Changing the side chains of a minibinder against a GIY-YIG nuclease

The binder covered a surface formed by the target's N-terminal helix, the loop after it, and nearby strands and loops, where exposed hydrophobic side chains lay among charged ones. The target was a GIY-YIG nuclease family protein from Alphaproteobacteria, and the binder was an 87-residue minibinder that met it mainly through its third and fourth helices. Every structure and effect described here was computed, not measured.

Target sequence: MTRLGRRLLHDPQTEPVPAWLCRLFQGLHGTWLGRDGTEDMPSCKGAYLLALHLDIPIVTKLRQEERLLSPGWYLYAGSARGGGGIAARVKRHMRSDKPIHWHIDRLTTRFPVVAAFAVPRGSECDLVGGLLETGRYQIAVKGFGSSDCRRCEAHLLRALATDEKSA

Starting binder: SEEKYERFARKLRESPEIEELSRSLGMLAAVAMEILLAAAETLVMASEEERERIRRRVRLYFRRAGLSKEEAERYLEILMKYFKQVQ

This is the structural model for those sequences.
Amino acid sequence: MTRLGRRLLHDPQTEPVPAWLCRLFQGLHGTWLGRDGTEDMPSCKGAYLLALHLDIPIVTKLRQEERLLSPGWYLYAGSARGGGGIAARVKRHMRSDKPIHWHIDRLTTRFPVVAAFAVPRGSECDLVGGLLETGRYQIAVKGFGSSDCRRCEAHLLRALATDEKSA
Amino acid sequence: SEEKYERFARKLRESPEIEELSRSLGMLAAVAMEILLAAAETLVMASEEERERIRRRVRLYFRRAGLSKEEAERYLEILMKYFKQVQ
Repeated sequence: MTRLGRRLLHDPQTEPVPAWLCRLFQGLHGTWLGRDGTEDMPSCKGAYLLALHLDIPIVTKLRQEERLLSPGWYLYAGSARGGGGIAARVKRHMRSDKPIHWHIDRLTTRFPVVAAFAVPRGSECDLVGGLLETGRYQIAVKGFGSSDCRRCEAHLLRALATDEKSA
Repeated sequence: SEEKYERFARKLRESPEIEELSRSLGMLAAVAMEILLAAAETLVMASEEERERIRRRVRLYFRRAGLSKEEAERYLEILMKYFKQVQ
């Protein structure tokens, strides 16, 4: 039975955080958050990273064009500059019932955020750059979430050949 | 059960109704077919008690893929029609 077939039989209320993702977040030296808690997320300004797992391919729009996203792990780097800071922004990303305002909303309205990571006073562009430097991630869709960014081709990355062990 | 799955999958791949429905869907048609084939495998192996849960989850995955409510229901209707034919 395929992975998709198994998910059709079972109601996955909680998806386990894989060990490689835990190791990634520990290496970033910030506040880590799993699916079940947002209360400890900092309210200051800074950057954050969202992890999503697509268990099917999906079709989404970017600049009026349809784009296919393959199944796999995706990391989104964002900034929080508003009054509620990182906590407010990440809490919104955890909701699925919301209007589409940002590119990432097209994913978070369909798939749960599996994990989030906060970097107080951090830069989302530095997060993207650091992740790309490892050689373990690639640009998922050019221009995704980077319309106001002068440094990055995109703020959505797809994990390459990651460790398949789960935590 | 493998022979039953193969007949079911062939009916889905060759369906004129799915072809008609898919004509306007672009890339989404291929994604829908992948969901249909996984659903066919699952339905063939499932107990009767599990079938309603499988239908609800297939509907969920159609919507996640980007199908409208109406498109998801039409695909699901066709899936269940062919399932009855291969039982």

Each candidate was made from the best design so far and compared with it. Mutations always refer to the binder.

The first candidate carried E34Q in helix 3, where the glutamate only grazed target L4. Its predicted effect on binding was essentially null, and it was set aside. Glutamine brushed target L4 and P57, while binder R57 lost its salt bridge to target D11. Removing the charge alone apparently offered little.

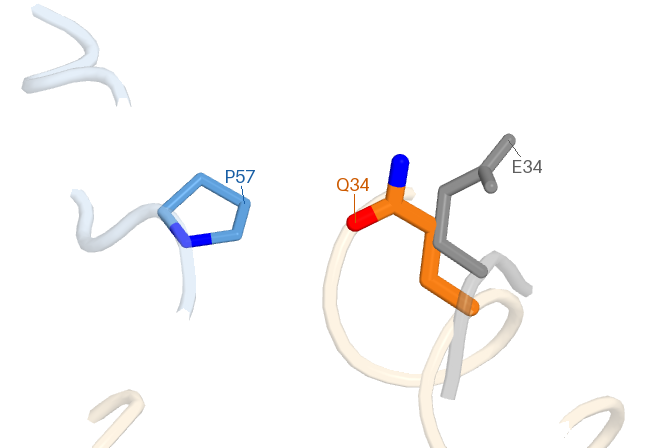
E34Q beside target P57, with the old side chain in gray, the new one in orange and the target in blue. Only one of the repeated predictions is pictured each time, with dashes for its possible hydrogen bonds; the description keeps to bonds found in a majority of the models.

I54E replaced a helix 4 isoleucine that rested against target L9. This binder was a weaker predicted hit and was dropped. No reliable bound arrangement emerged, plausibly because a carboxylate is costly to bury against leucine.

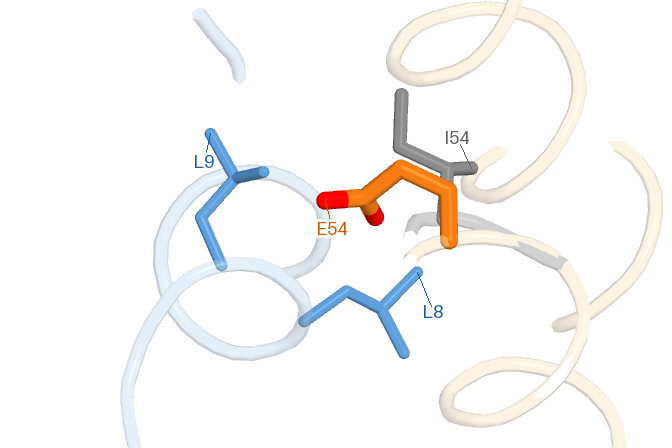
I54E with target L8 and L9.

E50M+R64W altered two helix 4 residues. E50 had lightly touched target L9, while R64 hydrogen-bonded to the backbone of target R110 and lay against F111. With both in place, predicted binding fell, and the pair was discarded. The complex could not be modelled with confidence. Losing the arginine's hydrogen bond may have mattered, but neither mutation was tested alone.

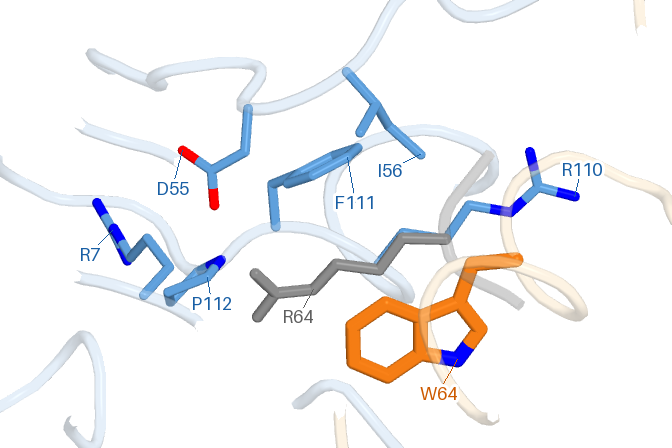
R64W with target R7, D55, I56, R110, F111 and P112.

R57N shortened a helix 4 arginine that hydrogen-bonded to the backbone of target R7 and H10, leaned on L8 and H10, and formed a salt bridge with D11. Once it was introduced, the design became a much tighter binder in the prediction, and the best design so far. Asparagine hydrogen-bonded to the backbone of target L8 and H10 and still touched L8. Binder R53 took over the D11 salt bridge and settled against target L9 and H10. The compact amide probably fitted the end of the target helix better, leaving the charge pairing to a neighbor.

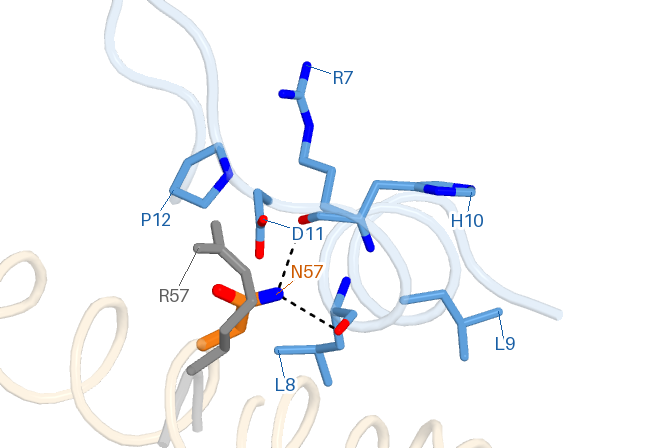
R57N with target R7, L8, L9, H10, D11 and P12.

V58F enlarged a helix 4 valine that sat against target L8. The modelled interaction was undermined, so valine stayed. Phenylalanine hardly reached L8, and although binder E50 gained contact with target L9, R53 lost target H10 and D11, and E41 lost target M1. The ring probably did not fit and shifted the surrounding interface.

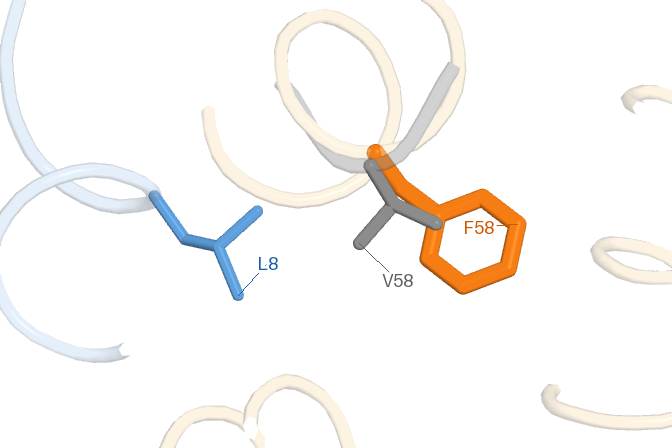
V58F beside target L8.

R64N changed an arginine that by then formed a salt bridge with target D55, hydrogen-bonded with R110 and lay against R110 and F111. Its predicted effect was strongly unfavorable, and it was rejected. Asparagine retained contact with R110 but lost D55 and F111, and a backbone hydrogen bond between binder A65 and target V59 disappeared. This position seemed to need arginine's reach and charge.

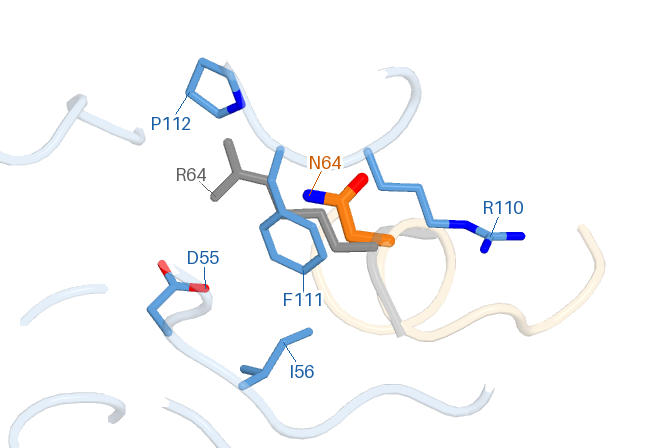
R64N with target D55, I56, R110, F111 and P112.

S24E changed a loop serine with no lasting target contact. The candidate was predicted to be comparable to the best design so far and was not kept. Glutamate made no lasting contact either, which likely explains the indifference.

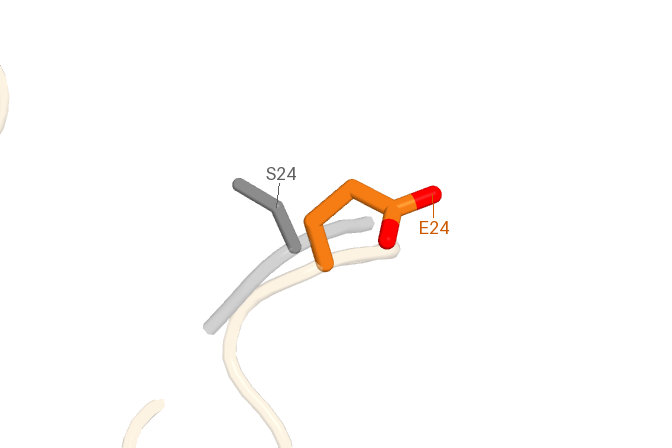
S24E, with no target residue near enough to be drawn.

I35L+T42Q lay in helix 3, where I35 skimmed target L4 and T42 hydrogen-bonded to the backbone of target G5 and touched L9. With this pair in place, expected binding fell, and both were left behind. Leucine packed against L4 and glutamine against G5 and L9, but the hydrogen bond was gone. Binder E41 also lost target M1, and binder Y61 lost target L4. Threonine's short hydroxyl-bearing side chain may have been missed, though the two effects could not be separated.

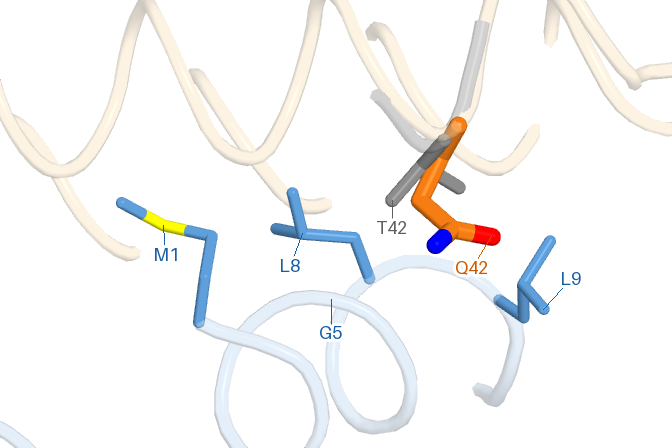
T42Q with target M1, G5, L8 and L9.

N57E replaced the asparagine bonded to the backbone of target L8 and H10. Once it was introduced, the design became a far weaker predicted binder, and asparagine was retained. No dependable pose was found. A glutamate side chain cannot donate hydrogen bonds to backbone carbonyls, and it may also have been repelled by target D11.

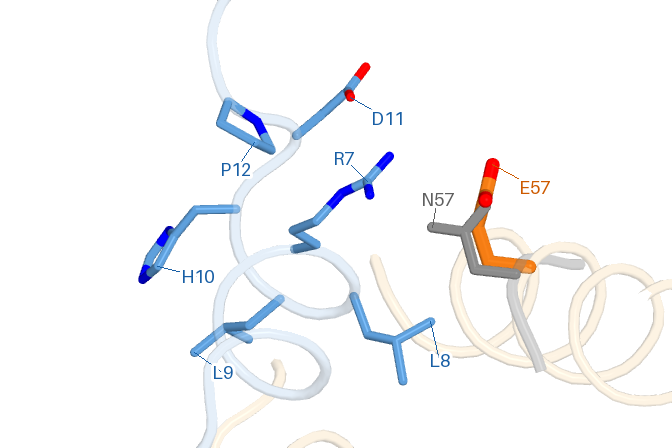
N57E with target R7, L8, L9, H10, D11 and P12.

M27L+N57R changed a helix 3 methionine whose backbone hydrogen-bonded to target E66, and put arginine back in place of the asparagine that held the target backbone. The computed interaction was badly undermined, and the pair was dropped. The binder had no trustworthy placement. Undoing R57N probably contributed, but the starting design had docked with arginine there, so M27L may have added to the loss.

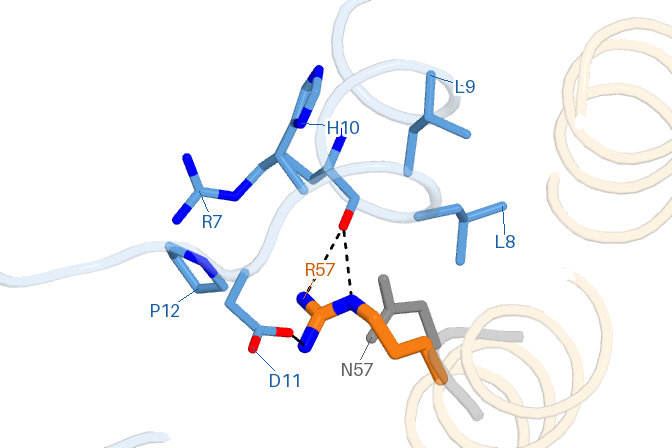
N57R with target R7, L8, L9, H10, D11 and P12.

E34Y+I54V changed the glutamate that brushed target L4 and P57 and the isoleucine against target L9. The predicted effect was favorable, making this the best design so far. Tyrosine spread across target L4, I56, P57 and P71, while valine kept L9. Binder I35, T42 and E50 gained contact with target I56, L8 and L9 respectively, although the backbone bond from binder A65 to target V59 was lost. An aromatic ring covering a hydrophobic patch is an appealing explanation, but the gain belonged to the pair.

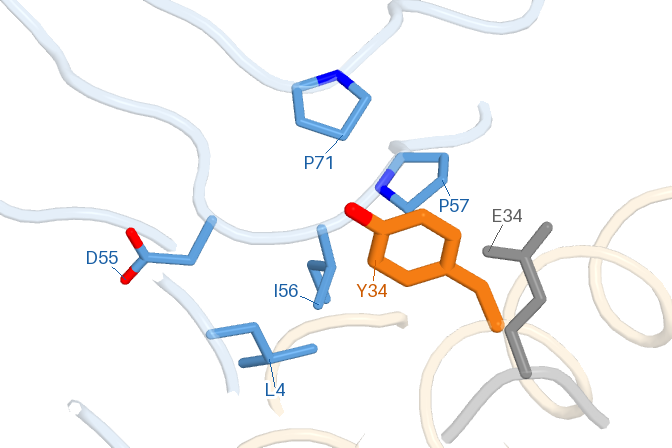
E34Y with target L4, D55, I56, P57 and P71.

R53L replaced the helix 4 arginine that hydrogen-bonded to the backbone of target L9, touched H10 and paired with D11. This binder was a comparable hit in the prediction, so arginine remained. Leucine packed on target L9, which binder V54 ceased to touch. Hydrophobic contact may have offset the lost polar bonds, suggesting that this salt bridge was dispensable.

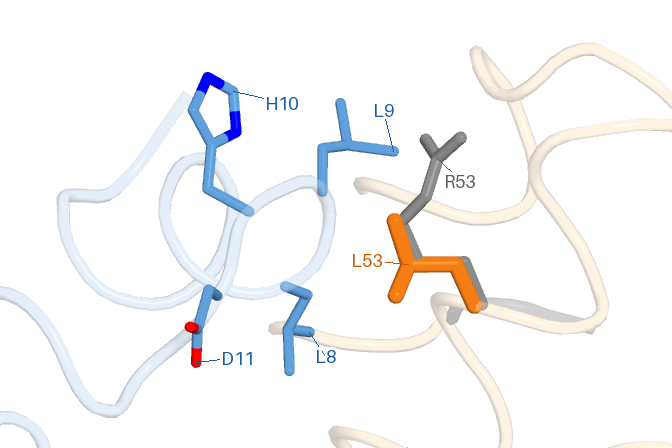
R53L with target L8, L9, H10 and D11.

L28K+R53F changed a helix 3 leucine resting on target V59, along with that same arginine beside target L9, H10 and D11. With these in place, predicted binding fell steeply, and neither was kept. Lysine still touched V59, phenylalanine lay across L9, H10 and D11, and binder M27 gained target L68. However, binder Y34 lost target P71 and V54 lost target L9. Since R53L had been tolerated, the bulky ring or the new charge beside valine seemed likelier causes than the missing salt bridge.

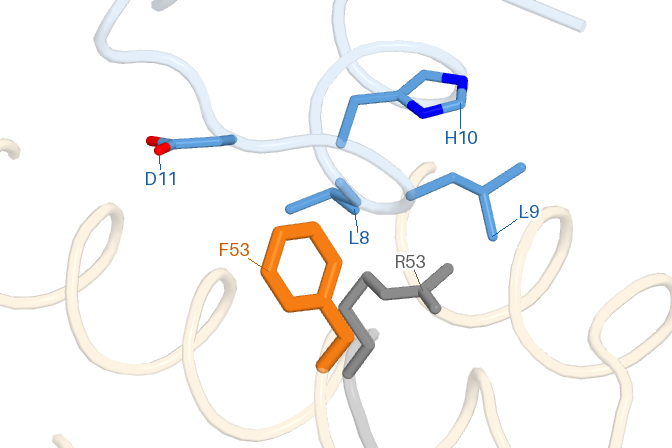
R53F with target L8, L9, H10 and D11.

L60F enlarged a helix 4 leucine that touched target P12. Once it was introduced, the design became a tighter predicted binder and was carried forward. Phenylalanine stayed on P12, and binder M27 and E41 gained hydrogen bonds to target E66 and T2. Binder V54 moved from target L9 to L8, while Y34 lost target P71. Aromatic faces pack well against proline rings, which may account for the gain.

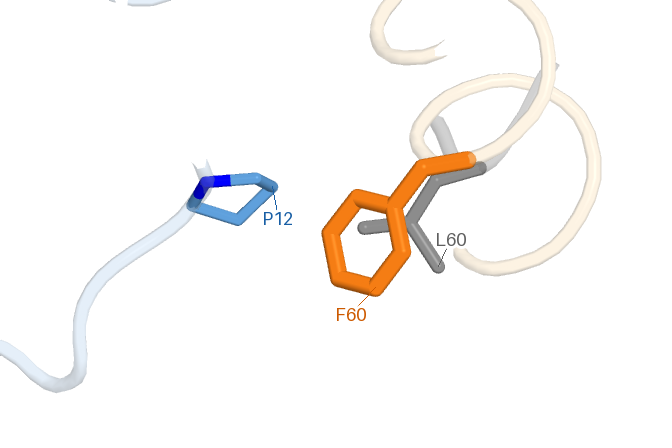
L60F beside target P12.

L28M+G66E changed the leucine now only grazing target V59 and a loop glycine that just reached target R110. The modelled interaction was about the same, and the pair was not adopted. Methionine packed against V59, glutamate formed a salt bridge with R110, and binder Y61 gained a hydrogen bond to target R7. Meanwhile, binder M27 lost its bond to target E66 and V54 lost target L8, so gains and losses may have cancelled.

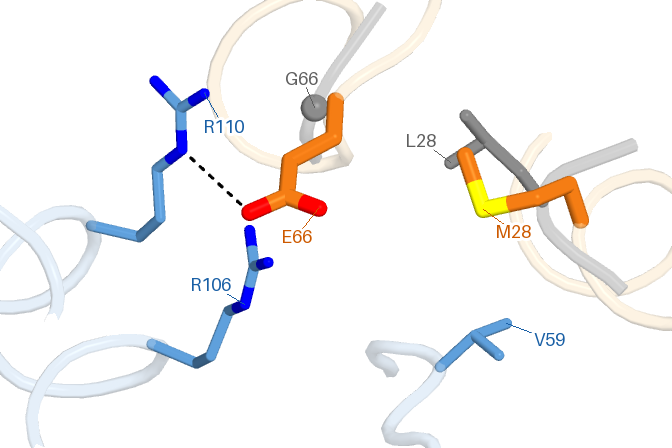
L28M+G66E with target V59, R106 and R110.

The best design overall carried E34Y+I54V+R57N+L60F. It had a confidently modelled interface and was predicted to bind far better than the starting design.

Final binder: SEEKYERFARKLRESPEIEELSRSLGMLAAVAMYILLAAAETLVMASEEERERVRRNVRFYFRRAGLSKEEAERYLEILMKYFKQVQ

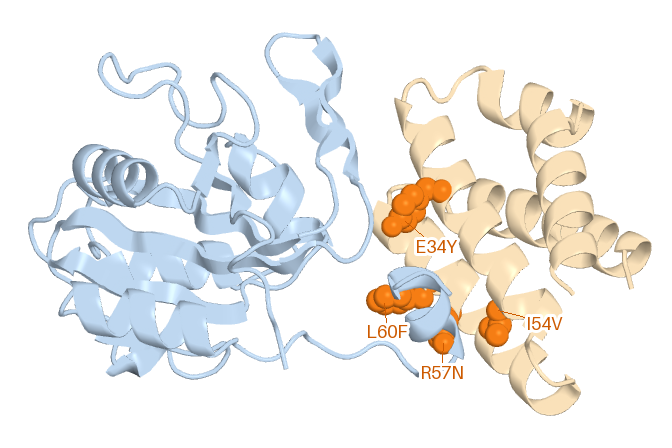
The final complex, with the target in pale blue, the binder in pale orange and the changed side chains as orange spheres.

For this target, the predictions favor a short, neutral hydrogen-bond donor at binder position 57, facing the backbone of target L8 and H10, and arginine at 64, reaching target D55, R110 and F111. They favor modest hydrophobic residues at 54 and 58 against target L8 and L9, and phenylalanine at 60 over target P12. Tyrosine at 34 against target L4 and P57 and threonine at 42 beside target G5 also fit, though changes to them that moved the prediction came only in pairs. Binder Y61 helps carry the interface at target L4, L8, D55 and I56, but was never varied.

The predictions argue against glutamate at binder positions 54 and 57, a bulky ring at 58, and shortening R64 to asparagine. Position 53 accepts arginine or leucine, and neither added charge at 24 nor the pair that brought a salt bridge at 66 offers a predicted benefit.